# Design review: a minibinder for a Flavobacterium DinB family protein

The starting design was a 94-residue minibinder that lay against a DinB family protein from Flavobacterium, mainly through its second helix.

Target: MIHFYAYQIEEIIKETKKSHLININWDYSFKSSADKWSKSEVMGHLIDSAINNLRRFTESQFSEKPYLVTAYNQDELVRVNKYQKKKFEDLLKLWCQLNKQIAFILKDVSEEQLKTKINLYDLSICDLEFLIEDYITHMRHHLKQIFEE

Starting binder: SLADKLAKDMRKFRKAEREFKKAGPNFTKELAVDFEEKRHFARRSAYNYLYAAAGGSVSSSSDDDDDAGVTYAPVDPSSSETKKIVAFLKKFLQ

The two are predicted to dock like this:
Amino acid sequence: MIHFYAYQIEEIIKETKKSHLININWDYSFKSSADKWSKSEVMGHLIDSAINNLRRFTESQFSEKPYLVTAYNQDELVRVNKYQKKKFEDLLKLWCQLNKQIAFILKDVSEEQLKTKINLYDLSICDLEFLIEDYITHMRHHLKQIFEE
Amino acid sequence: SLADKLAKDMRKFRKAEREFKKAGPNFTKELAVDFEEKRHFARRSAYNYLYAAAGGSVSSSSDDDDDAGVTYAPVDPSSSETKKIVAFLKKFLQ
């Protein structure tokens, strides 16, 4: 079956760059309260998601099945990486490069590879296609949080 | 409820599936992406229902604006309705 996951990611990259240019003068470090992420911190969370999922999408192709996926501590990663102290433009560049590599890997993923079994958090068995789709859905959600909220 | 959420997502998926099949080999990328997205939401709701039926606690995903932040009531695993839904979902997810 033909799939469009690499295409979707490439289009999201283009759209995100345009949204940043339109909103170049926004204060991406603004925090509405201490317990809410700034737009820069949300982009940092998307960087963490890209790092972890690039690992998952590549390692699952040669690891024992079902491939174990474990959660990561999103709040602590955002804090320790100090995304709040970084320029949004630098975060965007890193996020773009990570997603270009993800799209490159996904461009040639086969139907057989998409059926690779995933042990999701020791709770359920899903497949690599679900993990890829969930990655894209999560990315779209947070990009809306940055540019449409 | 989780059953209501599942029914809604399944309905959206079946509609998108019909539109995608109707287009045949001349489908647009936009139609294919819509089908992929609706299928994903249906599969996610199915996995959530199965988890709840096994005793898990389910909250709505942060990426689902309709139900954001909702914690769903427990599913009764012994009811005949739950058993029918579980059997259907196991076939759907194969």

That helix ran from the target's Phe4, Tyr7 and Gln8, across Phe130 and the acidic residues around it, to Leu123. Every structure and outcome here came from computer prediction, not from experiment. Each mutant was built on, and compared with, the incumbent, the best design up to that point.

## 1. Ala32 to Phe, Arg43 to Ser

Ala32 rested against target Phe4, and Arg43 formed a salt bridge with target Asp127. Introduced together, the mutations severely compromised predicted affinity. No reliable pose emerged; crowding at Phe4 or the lost charge could have been responsible.

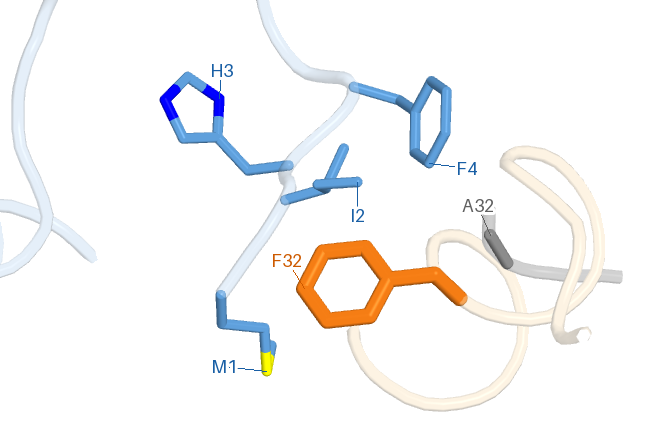
Ala32 to Phe near target Phe4, overlaid on the earlier pose, with the old side chain gray, the new orange and target residues blue. These views use one predicted model apiece and draw its polar contacts as dashes; the text goes by what most predictions agree on, which may be fewer bonds.

## 2. Glu30 to Asp, Val33 to Ala

Glu30 grazed target Tyr7, while Val33 leaned on target Gln8. Computed binding was weaker, and the pose uncertain. Both side chains became shorter, perhaps reducing surface contact.

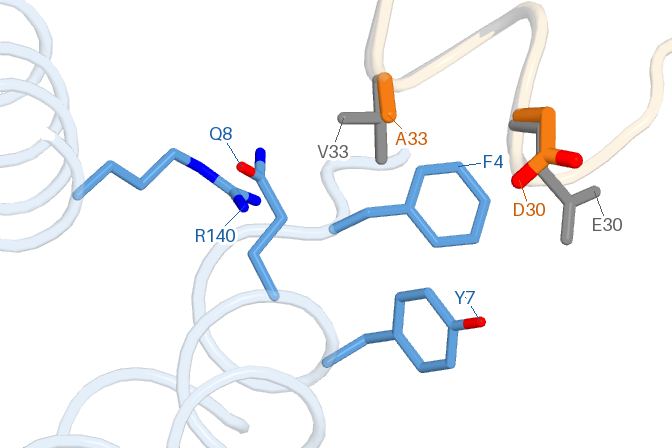
Glu30 to Asp and Val33 to Ala on the earlier pose, near target Tyr7 and Gln8.

## 3. Arg39 to Gln

Arg39 hydrogen-bonded to target Tyr5 and paired with target Glu129 and Glu133. By the model's reckoning, this mutant was a weaker binder than the incumbent. Its placement was unclear, but neutral glutamine cannot form salt bridges, a likely cost.

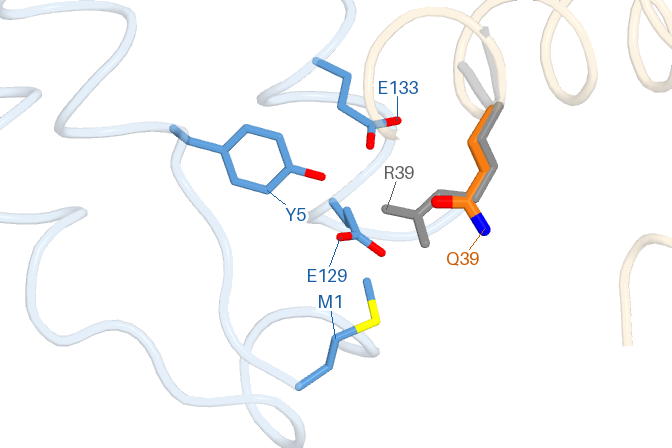
Arg39 to Gln on the earlier pose, near target Tyr5, Glu129 and Glu133.

## 4. Phe27 to Leu, Ala32 to Gly

Both original residues touched target Phe4. Scoring suggested far poorer binding, with no dependable pose. Smaller side chains may have uncovered Phe4, and glycine may have loosened the helix.

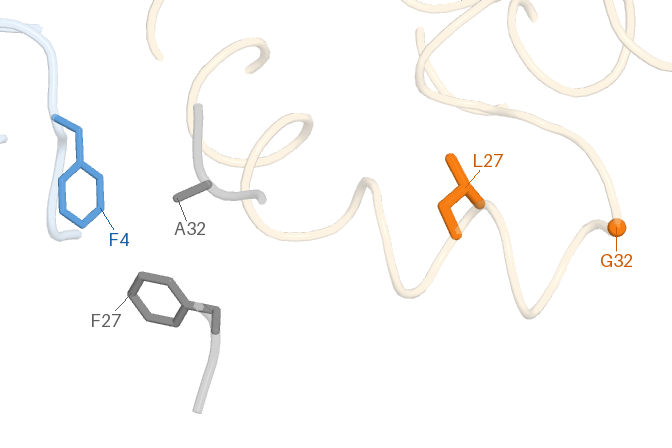
Phe27 to Leu and Ala32 to Gly on the earlier pose, beside target Phe4.

## 5. Glu30 to His, Phe35 to Pro

Glu30 brushed target Tyr7, and Phe35 lay against target Met1. The probable effect was a large impairment, and the model could not place the mutant confidently. Proline disrupts helices, making it a suspect, though it was not tested alone.

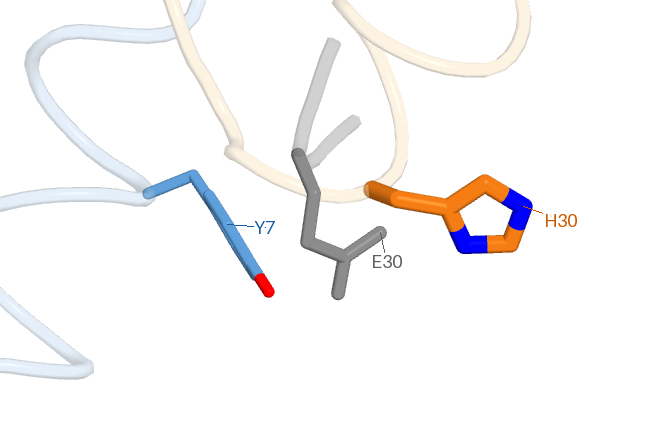
Glu30 to His on the earlier pose, beside target Tyr7.

## 6. Ala32 to Asn, Arg43 to Tyr

Ala32 contacted target Phe4, and Arg43 paired with target Asp127. These replacements sharply reduced predicted affinity and left the pose unresolved. A polar group beside Phe4 or an uncharged ring beside Asp127 may have fitted badly.

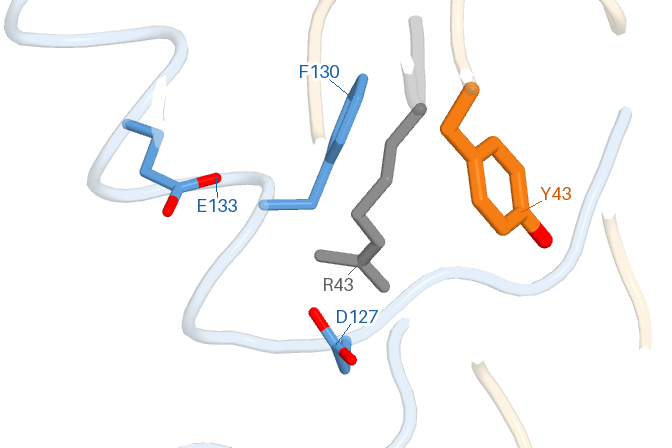
Arg43 to Tyr on the earlier pose, near target Asp127, Phe130 and Glu133.

## 7. Lys29 to Arg, Tyr47 to His

Lys29 lay across target Phe4 and Tyr7; Tyr47 covered target Cys126 and Phe130. The computation gave weaker binding and no trustworthy pose. Histidine's smaller, more polar ring might have covered its patch less well, but either mutation could have contributed.

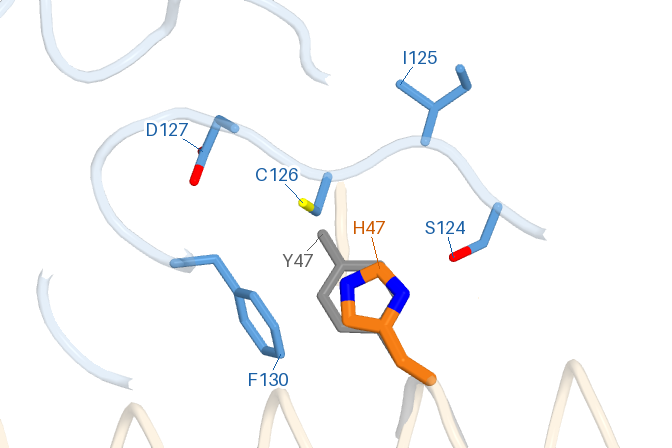
Tyr47 to His near target Cys126 and Phe130.

## 8. Arg43 to Lys, Tyr47 to Phe

Arg43 bridged to target Asp127, and Tyr47 sat on target Cys126 and Phe130. The model judged this mutant a weaker binder than the incumbent, without settling on a pose. Charge and ring were both retained, so the cause was unclear.

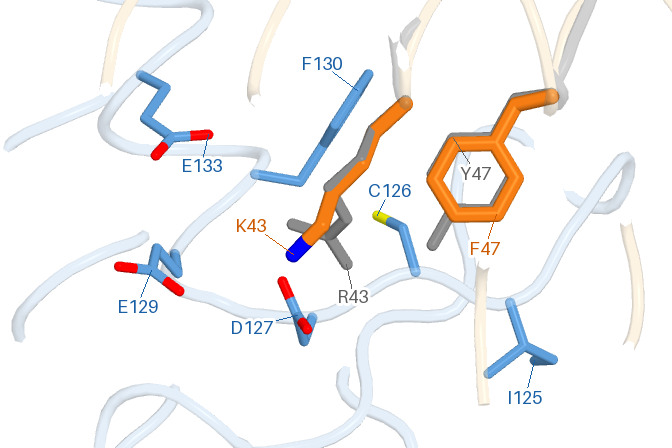
Arg43 to Lys and Tyr47 to Phe on the earlier pose, near target Asp127 and Phe130.

## 9. His40 to Trp

His40 nestled among target Phe130, Glu133 and Asp134, hydrogen-bonding to Glu133. Scoring pointed to poorer binding, with an uncertain pose. Tryptophan was probably too bulky for this partly polar site.

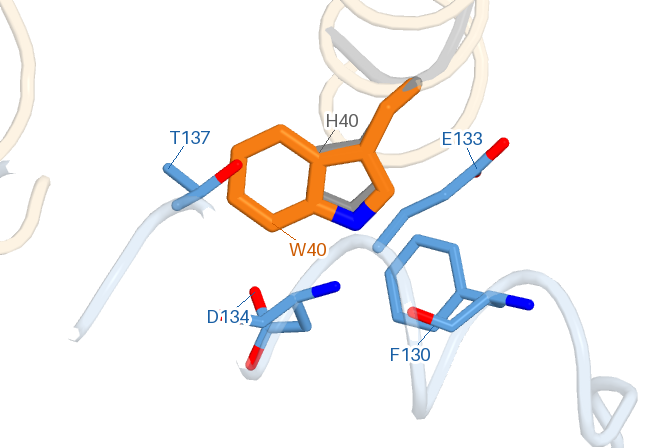
His40 to Trp on the earlier pose, among target Phe130, Glu133 and Asp134.

## 10. Glu36 to Gln

Glu36 touched target Tyr5 and hydrogen-bonded to target Gln8 and the Phe4 backbone. The prediction was an improvement, and this mutant became the incumbent.

The pose shifted, leaving Gln36 only lightly touching those residues and target Glu133. Binder His40 gained a hydrogen bond and Arg44 a salt bridge to target Asp134, while Tyr47 left target Cys126 and bonded to the Leu120 backbone. Removing a negative charge near Glu133 plausibly eased repulsion.

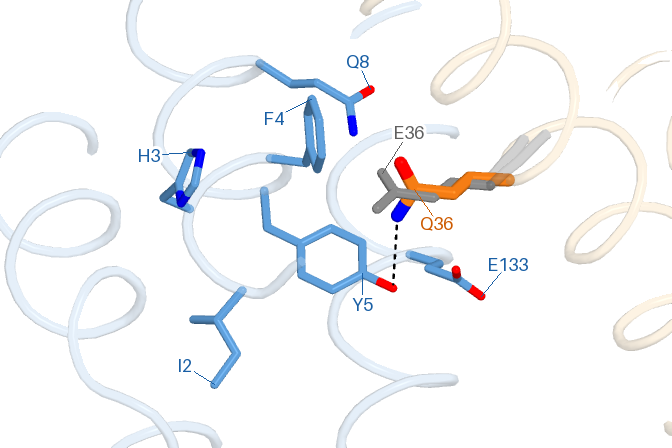
Glu36 to Gln near target Phe4, Tyr5, Gln8 and Glu133.

## 11. Arg43 to Trp

Arg43 now paired with target Asp127 and Glu133 and lay on Phe130. Tryptophan here greatly compromised predicted affinity, leaving no credible pose. This acidic site apparently preferred a flexible, positive side chain to a bulky ring.

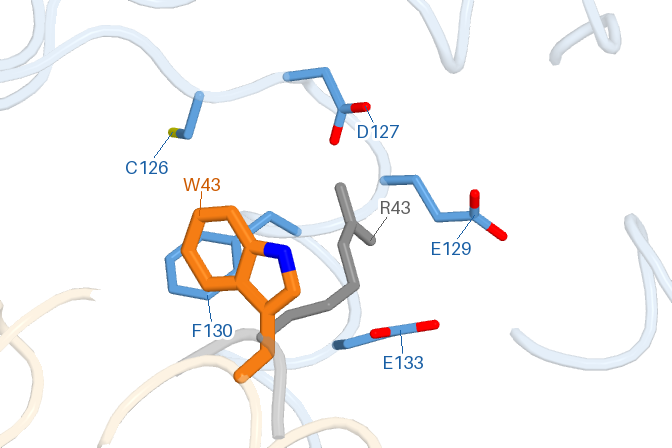
Arg43 to Trp near target Asp127, Phe130 and Glu133.

## 12. Arg39 to Ser, Phe41 to Tyr

Arg39 bridged target Glu129 and Glu133, while Phe41 skimmed target Thr137. Computed binding was much weaker, with no firm placement. Losing the charge at 39 probably hurt, as in mutant 3, although Tyr41's share was unknown.

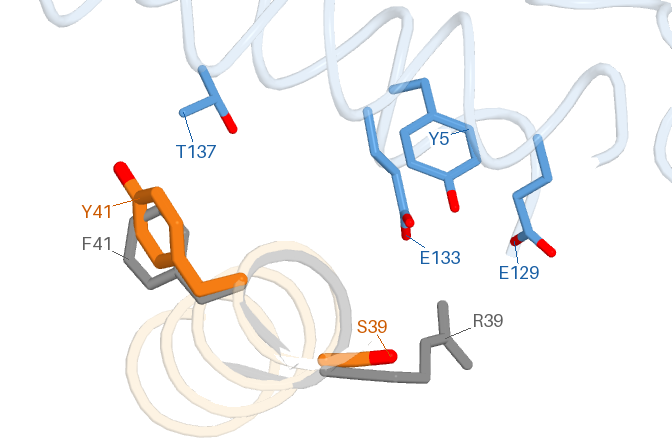
Arg39 to Ser and Phe41 to Tyr on the earlier pose, near target Glu129, Glu133 and Thr137.

## 13. Arg44 to Lys

Arg44 lay on target Phe130 and paired with target Asp134. The model rated this mutant a weaker binder than the incumbent. Lysine kept both contacts; binder His40 lost its hydrogen bond to target Glu133, but other contacts formed, leaving no clear explanation.

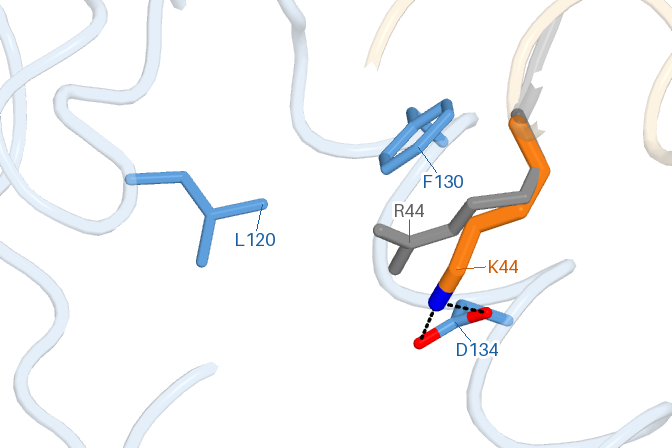
Arg44 to Lys beside target Phe130 and Asp134.

## 14. Tyr47 to Arg

Tyr47 covered target Leu120, Leu123, Ile125 and Phe130, and hydrogen-bonded to the Leu120 backbone. Scoring indicated poorer binding.

In a shifted pose, Arg47 bonded to target Ser124 and the Ile125 backbone and touched Cys126 and Phe130. Binder Leu50 and Tyr51 lost contact with target Ile125 and Tyr121, respectively. The new polar bonds apparently did not repay the lost hydrophobic packing.

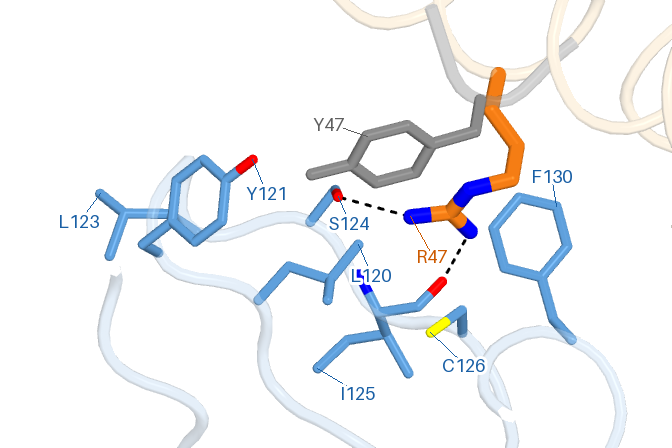
Tyr47 to Arg near target Leu120, Ser124, Ile125 and Phe130.

## 15. Tyr47 to Gln, Asp65 to Ser

Tyr47 occupied the same hydrophobic patch, and Asp65, in a binder loop, hydrogen-bonded to target Gln74. A large impairment was predicted, and the pose was unresolved. Losing the ring may have mattered, but the loop mutation could not be excluded.

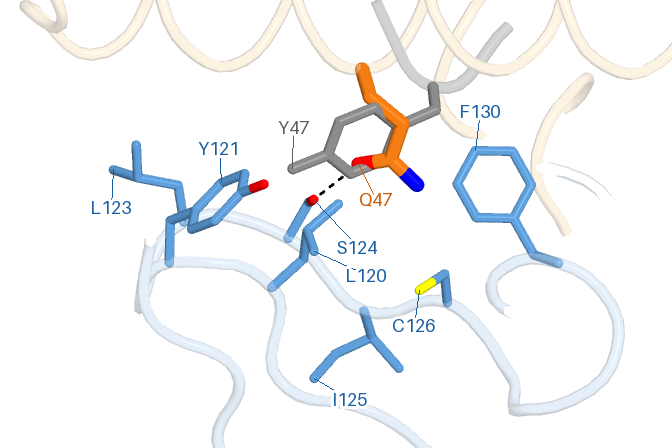
Tyr47 to Gln near target Leu120, Leu123 and Phe130.

## 16. Lys29 to Tyr, Tyr51 to His

Lys29 touched target Phe4 and Tyr7; Tyr51 touched target Tyr121 and Leu123. Together the mutations greatly improved predicted affinity, and both were carried forward.

The pose moved again. Tyr29 spread across target Phe4, Tyr7, Gln8 and Glu11 and hydrogen-bonded to Arg140. His51 stayed against target Leu123 and bonded to its backbone. Binder Val33 and Glu37 also engaged target Arg140, while Phe27 left target Phe4 and Arg39 lost target Glu129. Better anchoring at both ends of the helix was a plausible reason, though neither mutation was isolated.

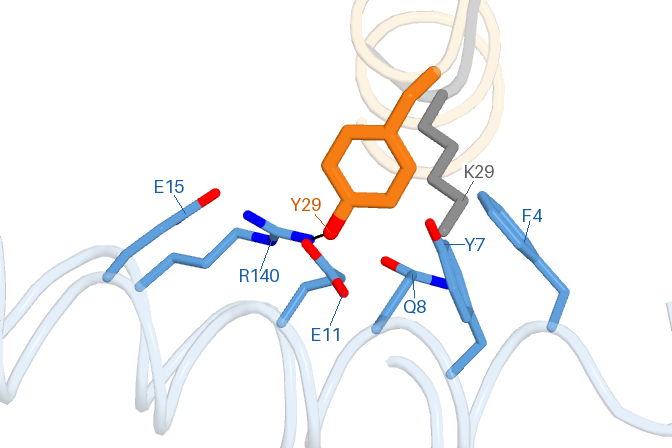
Lys29 to Tyr near target Phe4, Tyr7, Glu11 and Arg140, with the old binder overlaid on the new pose.

## 17. Arg43 to Lys, Asn48 to Gln

Arg43 paired with target Asp127 and Glu133 and rested on Phe130; Asn48 made no lasting target contact. Computed binding was tighter, and both mutations were kept.

Lys43 retained target Phe130 and Glu133 but not Asp127, and Gln48 also lacked a stable contact. The contacts did not explain the gain. Lys43 had also appeared in mutant 8, so its value may depend on the accompanying mutations.

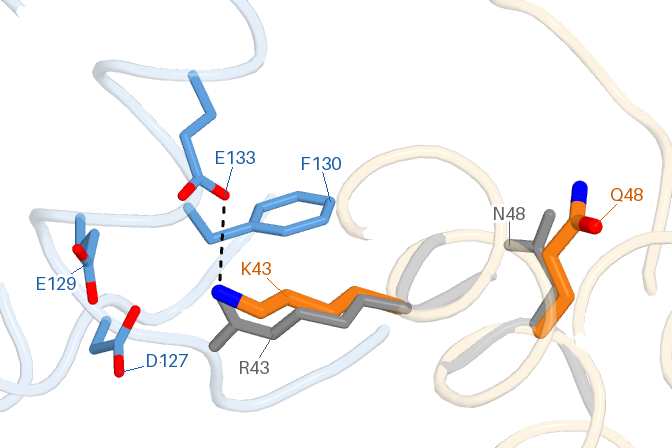
Arg43 to Lys and Asn48 to Gln, with target Asp127, Phe130 and Glu133.

## The resulting design

Mutant 17 was the best overall, predicted to bind far better than the start through a confidently modelled interface. It carried Tyr29, Gln36, Lys43, Gln48 and His51.

Final binder: SLADKLAKDMRKFRKAEREFKKAGPNFTYELAVDFQEKRHFAKRSAYQYLHAAAGGSVSSSSDDDDDAGVTYAPVDPSSSETKKIVAFLKKFLQ

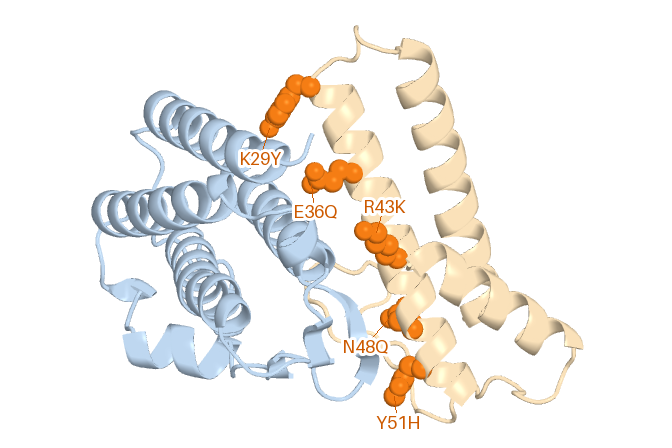
The final complex, target pale blue and binder pale orange, with side chains differing from the start as orange spheres.

## What this target wants

At the centre of the binder's second helix, the predictions favored positive side chains facing the target's acidic surface: Arg39, lysine or arginine at 43, and arginine over lysine at 44. They also favored neutral Gln36 over glutamate, and compact His40 beside target Phe130 and Asp134.

At one end, the best design placed Tyr29 and small Ala32 against target Phe4, with Val33 and Glu37 meeting target Arg140. At the other, Tyr47 covered target Phe130, and His51 met the target's Leu123 backbone. Support for positions 29, 32 and 51 came only from paired mutations. Outside the helix, binder Asp63 and Asp64 contacted target histidines, including His138 and His141, but were never varied.

The predictions argued against tryptophan at 40 or 43, removing the charge at 39, and replacing Tyr47. Proline or glycine within the helix also looked risky, though each appeared only alongside another mutation.